# Designing a minibinder for TsaB

The target is bacterial TsaB, the dimerization subunit type 1 of the tRNA (adenosine(37)-N6)-threonylcarbamoyltransferase complex.

Target sequence: MLVLALDTALDRTAVAVTDGRRISAVRTETMDRGHAERLFPLVAAALAEAGAEMADIERIVVTTGPGSFTGIRVAIAAARGLALACGRPVVGVDTLVALAGSLPERPDGPVLAAIDARRGEIYAGLYDPSGVVIEPPFVADAEAVLLRIGDRAAAIVGSGAPILAHQAAITGRRAPPVYPLDGPDPLVLARLGAAAPAPDRPPTPLYLRAPDAKPQVPDAGLLR

Starting binder: MSEERKRQVIEFLRVMLDHLPLDEETVEALEKMIEEVERREDLTEEEGKKIAKKALKLVMKNL

Predicted structure:
Amino acid sequence: MLVLALDTALDRTAVAVTDGRRISAVRTETMDRGHAERLFPLVAAALAEAGAEMADIERIVVTTGPGSFTGIRVAIAAARGLALACGRPVVGVDTLVALAGSLPERPDGPVLAAIDARRGEIYAGLYDPSGVVIEPPFVADAEAVLLRIGDRAAAIVGSGAPILAHQAAITGRRAPPVYPLDGPDPLVLARLGAAAPAPDRPPTPLYLRAPDAKPQVPDAGLLR
Amino acid sequence: MSEERKRQVIEFLRVMLDHLPLDEETVEALEKMIEEVERREDLTEEEGKKIAKKALKLVMKNL
């Protein structure tokens, strides 16, 4: 299955065109803004490297967040429009799930995916090695993340990983191995989307916000 | 074509129009396509797909 994967959720624009076998065309650019301006040129470059055209794409995969509000909306709108233009399905993948799957080696236990959300907060989620959710996405400061997760993580991955490791050190906690990836591997994103069930609805953004009346675990015990 | 599909087409065209450094001819073509999708109540699903595909081809040639 030839897949086009798009990620603009974080401080990069990442594109992959891959069949999970011989074709692995990847384009990644670091940026703090201008994701929309770079997305289509990077898609064009990845297609050219793959020796493919948009008509050859069988599935489009896009990150849905958490991450940059504007970046997430850009990638989702582009992915849905490309899928429409080509008559192909589009699959959304949680940014934290994709990040947890981007480790160079599969850990022997749960993975804490952590994104620096700025302003002293971290987007976090805990996943088993196969990507099944143990702790659904939440936002909290570094101390609150460590208290909530405890010693369950076998690895910490993402831009939030060094922040959590620092907090653990100054508070006398052990930290598991830290992988300070700036974003999910677009080949992993493509693999996750290729393996997903055929979607029956379009992808929608996942927004985590500290000032929102975000469900607290005790008061939202029925959901999350 | 459903209203949700119309929004998807317009949103896609807007992402390209509002963010890419397109020449005047391409800008005018995309603006006309948006007006057509907004104006016409008789657009079929296939016509909407053709508009999106045509817009994509036009833009990608300029990249």

The structures and binding effects described here, however plausible, were computed rather than measured.

Round 1. Judged against the starting design, K53L/L56Q conferred diminished predicted binding. In the binder's third helix, L53 settled against target A85, which the lysine had only grazed, while Q56 left target L82 for M54. A polar amide is a poor partner for these nonpolar side chains, and losing the leucine pairing may have outweighed the gain at position 53.

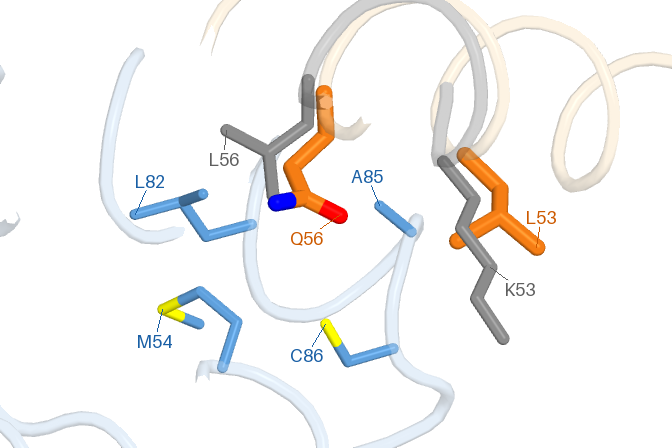
K53L and L56Q near target M54, L82, A85 and C86, with old side chains in gray, new ones in orange and target residues in blue. In every panel, a dashed line is a polar contact in that particular model; the description keeps to bonds found in a majority of the models.

Round 2. The M60P/L63M variant was set against the starting design, and its modelled binding was inferior. Proline gave up the contact between M60 and target A44. At the binder's C-terminus, M63 only brushed target F40 and P41, where leucine had rested firmly. Proline also lacks a backbone amide hydrogen, so it may have unsettled the end of the third helix.

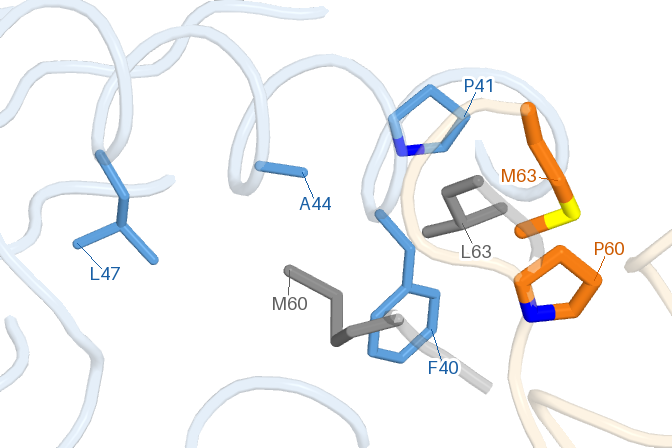
M60P and L63M beside target F40, P41, A44 and L47.

Round 3. After E11D/E41D, the binder was predicted to bind more tightly, and this variant became the working design. Both changes shortened an acidic side chain while keeping its charge. Position 11, in the first helix, still only skimmed target A77, and position 41, in a loop, had no lasting contact. Binder Q8 gained a contact with target L84, but the contacts offer little explanation for the improvement.

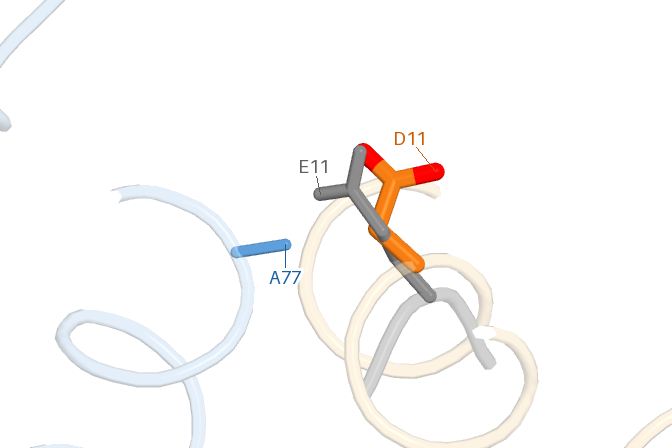
E11D next to target A77.

Round 4. When D18N/K50R was introduced, the modelled complex was about as stable as before, and the changes were not kept. Neither position 18 in the first helix nor position 50 in the third engaged the target steadily with either side chain, which probably explains the tolerance.

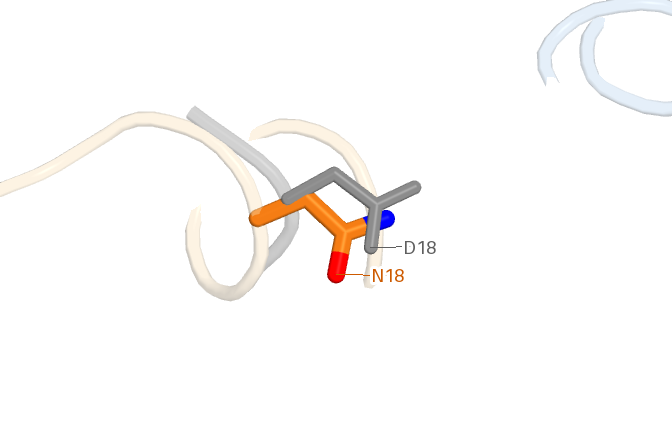
D18N, with no target residue near enough to be drawn.

Round 5. Of the working design and the L56F/L63V variant, the better predicted binder was the working design. F56 kept target L82 and reached F40 and M54, whereas the shorter V63 held target P41 but lost F40. The ring may have been too bulky, or the valine too small; the paired changes left this unresolved.

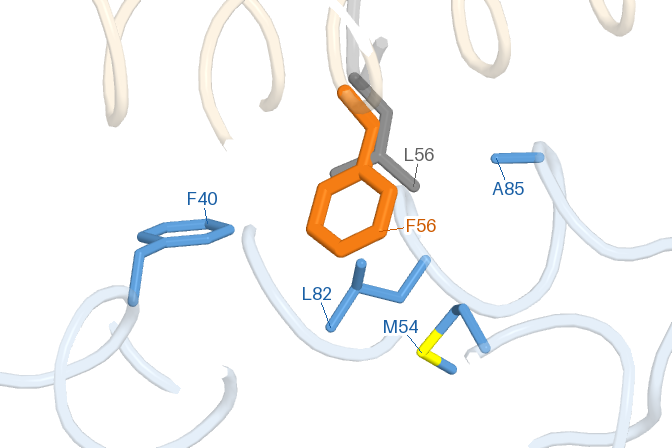
L56F among target F40, M54, L82 and A85.

Round 6. Judged against the working design, Q8I/H19Y conferred greatly improved predicted binding, and both changes were carried forward. In the first helix, I8 gave up the glutamine's hydrogen bond to the backbone of target R80 but stayed against R80 and L84. Y19 kept the histidine's contacts with target A36 and E37 and extended to V74. Binder V15 also met V74, while binder E4 moved its salt bridge from target R80 to R201 and touched P202. A branched hydrocarbon at one position and a larger ring at the other plausibly covered nonpolar surface better, although neither change was tested alone.

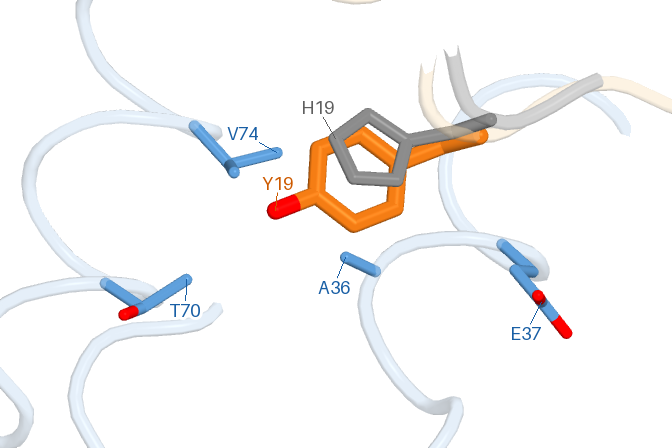
H19Y beside target A36, E37, T70 and V74.

Round 7. The K53Y/L56I variant was set against the working design, and its predicted binding was essentially indistinguishable. Y53 lay against target A85 and C86, and I56 preserved the contact with target L82, as suits an isomer of leucine. The start of the first helix gained contacts with target L84, but binder V15, K49 and A52 each lost one. Gains and losses may have cancelled, and the variant was set aside.

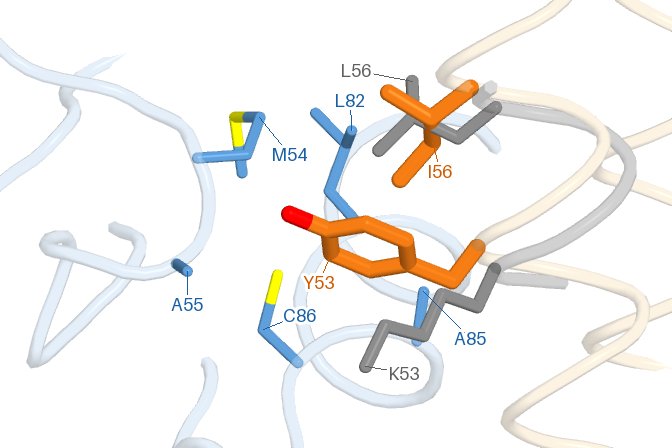
K53Y and L56I near target M54, A55, L82, A85 and C86.

Round 8. After K49F/K53V, the binder was expected to bind far more loosely. Both lysines had lain by target A85, K53 only marginally. The variant could not be placed on the target with confidence, so its contacts gave no explanation. Since position 53 had accepted tyrosine in round 7, suspicion fell somewhat more on F49, though valine's low helix propensity could also have mattered.

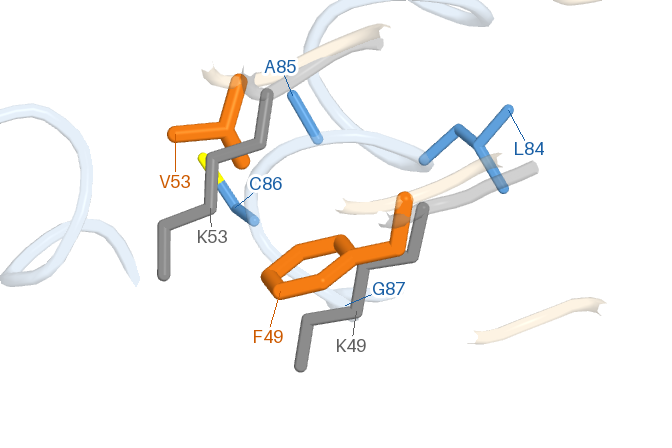
K49F and K53V with target L84, A85, C86 and G87.

Round 9. When Y19Q/L56M was introduced, the predicted complex was weaker. Q19 retained only target A36, losing E37 and V74, and binder I8 slipped off target L84. M56 added target M54, A85 and C86 to L82. As in round 5, a wider reach from position 56 did not bring an overall gain, perhaps because glutamine could not replace the tyrosine's broad face.

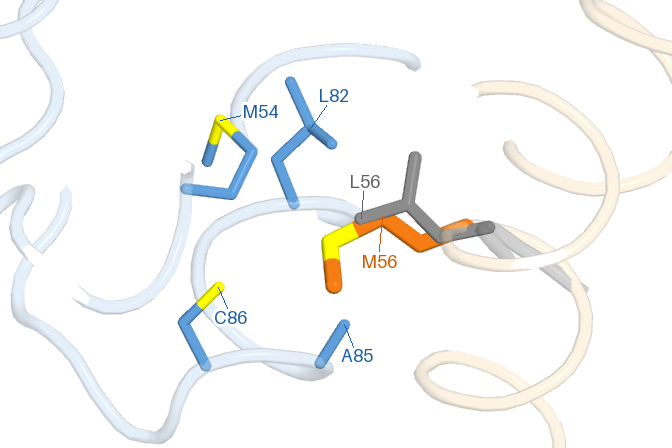
L56M among target M54, L82, A85 and C86.

Round 10. Between the working design and the F12L/L63V variant, the predictions favored the working design. In the first helix, F12 had spanned target F40, A78, G81 and L82; leucine reached only F40 and G81. V63 again lost target F40. Both changes removed nonpolar bulk, probably leaving this hydrophobic surface less well filled.

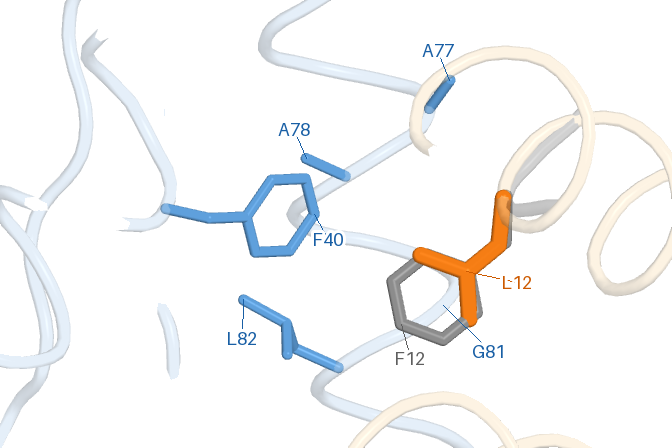
F12L among target F40, A77, A78, G81 and L82.

Round 11. Judged against the working design, E4D/Y19D conferred reduced predicted binding. D4, one methylene shorter than glutamate, lost both the salt bridge to target R201 and the contact with P202. D19 stayed by target A36 and E37 but fell short of V74. It also placed a negative charge beside the acidic E37, which may have added repulsion.

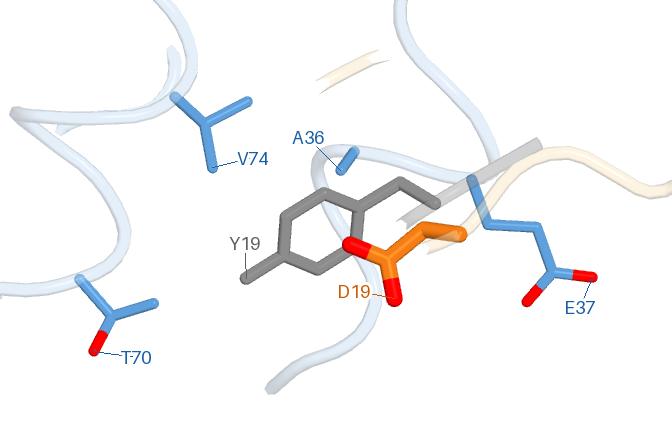
Y19D beside target A36, E37, T70 and V74.

Round 12. The F12L/Y19R variant was compared with the working design, and its computed binding was far inferior. L12 now touched only target G81, and R19 only target E37. Binder V15 also lost target V74. Although arginine complements E37 in charge, that apparently could not make up for removing two aromatic rings from the first helix.

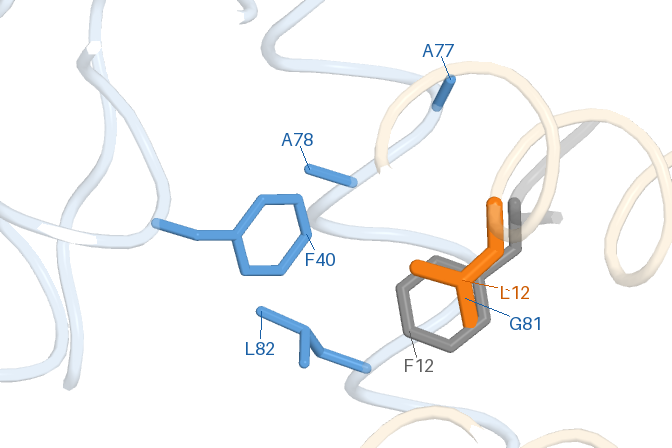
F12L with target F40, A77, A78, G81 and L82.

Round 13. After I8L/A52L, the binder was predicted to bind much less tightly. L8 kept target R80 but lost L84, while L52, in the third helix, touched the same target L84 and A85 as alanine had. Binder E4 lost target P202, and binder V15 lost target F40. The extra bulk at position 52 may have wedged the partners apart, or the altered branching at position 8 may have spoiled the fit.

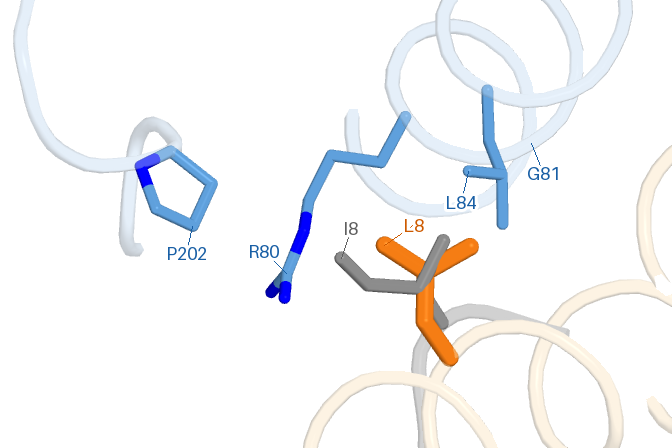
I8L near target R80, G81, L84 and P202.

Round 14. When D11L/Y19A was introduced, the modelled complex was far weaker. L11 met target A77 and also P218, L222 and L223 near the target's C-terminus. A19 remained by target A36 and E37 but could not reach V74. Binder E4 returned from target R201 to R80, and binder I8 lost target L84. The new hydrophobic contacts seemingly did not repay the loss of the tyrosine and the accompanying shifts.

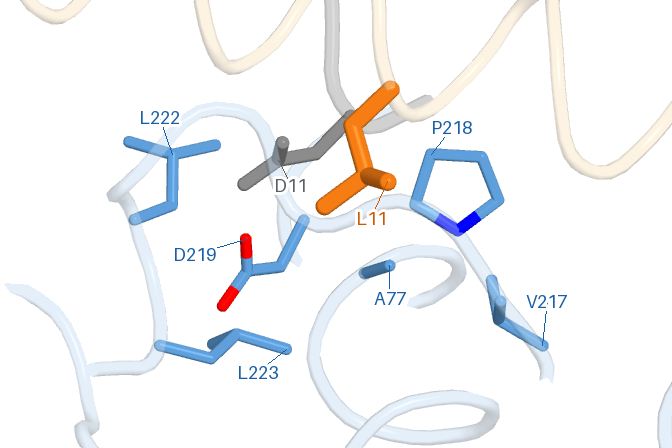
D11L with target A77, V217, P218, D219, L222 and L223.

Round 15. Of the working design and the D11F/V15L variant, the stronger predicted binder was the working design. F11 engaged target A77, V217, P218 and L223, and L15 added target A77 and A78 to F40 and V74. Yet E4 and I8 shifted just as in round 14, this time with Y19 present. Both variants put a large hydrophobic residue at position 11, suggesting that engaging the target's tail disturbed more useful contacts.

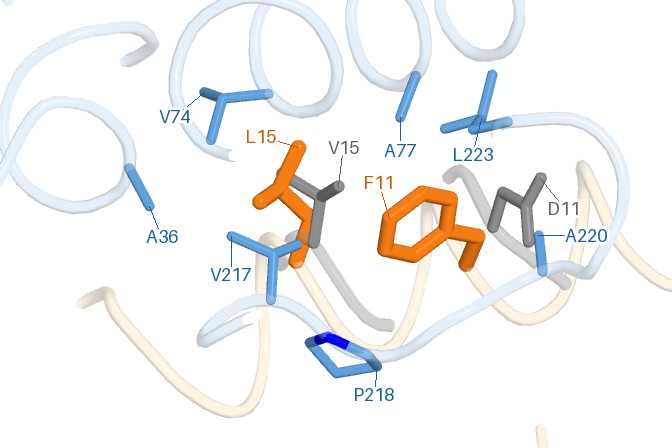
D11F and V15L with target A36, V74, A77, V217, P218, A220 and L223.

Round 16. Judged against the working design, R5Y/K49R conferred no appreciable change in predicted binding and was not adopted. Y5 rested on target L84, which the arginine had scarcely reached. R49 kept target A85, added L84 and G87, and formed a hydrogen bond to the L84 backbone. Binder E4 lost its salt bridge to target R201, possibly offsetting these gains.

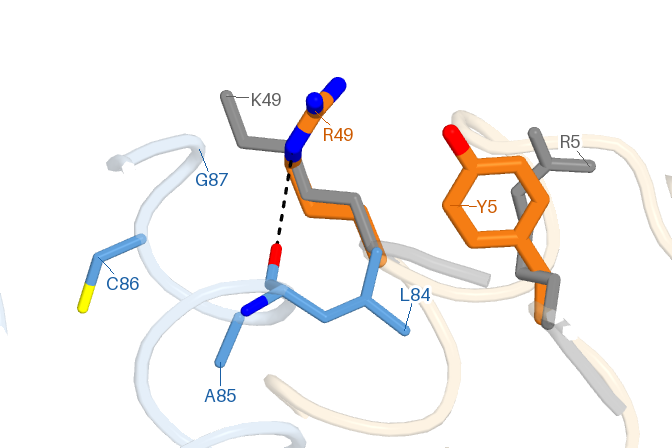
R5Y and K49R near target L84, A85, C86 and G87.

The best design overall was the one from round 6, carrying Q8I/E11D/H19Y/E41D. It was predicted to bind far better than the starting design, with a confidently modelled interface.

Final binder: MSEERKRIVIDFLRVMLDYLPLDEETVEALEKMIEEVERRDDLTEEEGKKIAKKALKLVMKNL

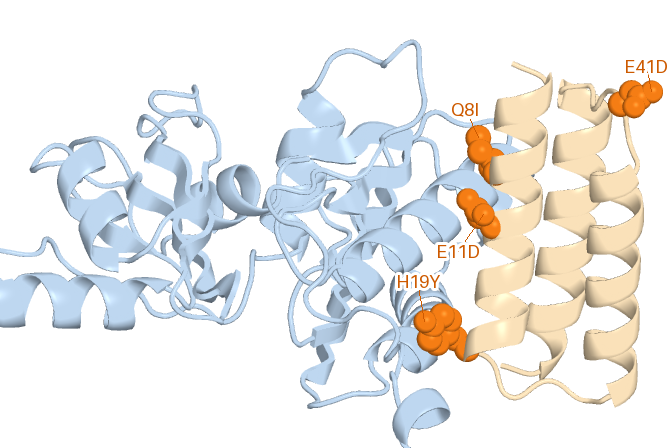
The final complex, with the target in pale blue, the binder in pale orange and side chains that differ from the start as orange spheres.

Although every round paired two changes, the predictions consistently favored close nonpolar coverage of the target's helical surface. In the binder's first helix, they favored isoleucine at position 8 against target R80 and L84, phenylalanine at 12 across target F40, A78, G81 and L82, and tyrosine at 19 spanning target A36, E37 and V74. Binder V15, M16 and L20 surrounded target F40, and a glutamate at position 4 was long enough to pair with target R201. Toward the binder's C-terminus, the favored residues were lysine or arginine at 49 and a small alanine at 52, both by target A85; leucine or isoleucine at 56 against target L82; methionine at 60 against target A44; and leucine at 63 against target F40 and P41.

The predictions disfavored variants that removed the ring at binder position 12 or 19, shortened 4 or 63, placed a large hydrophobic residue at 11, 49 or 52, or put proline at 60. Additional contacts were of little use when they came at the expense of those already holding the two proteins together.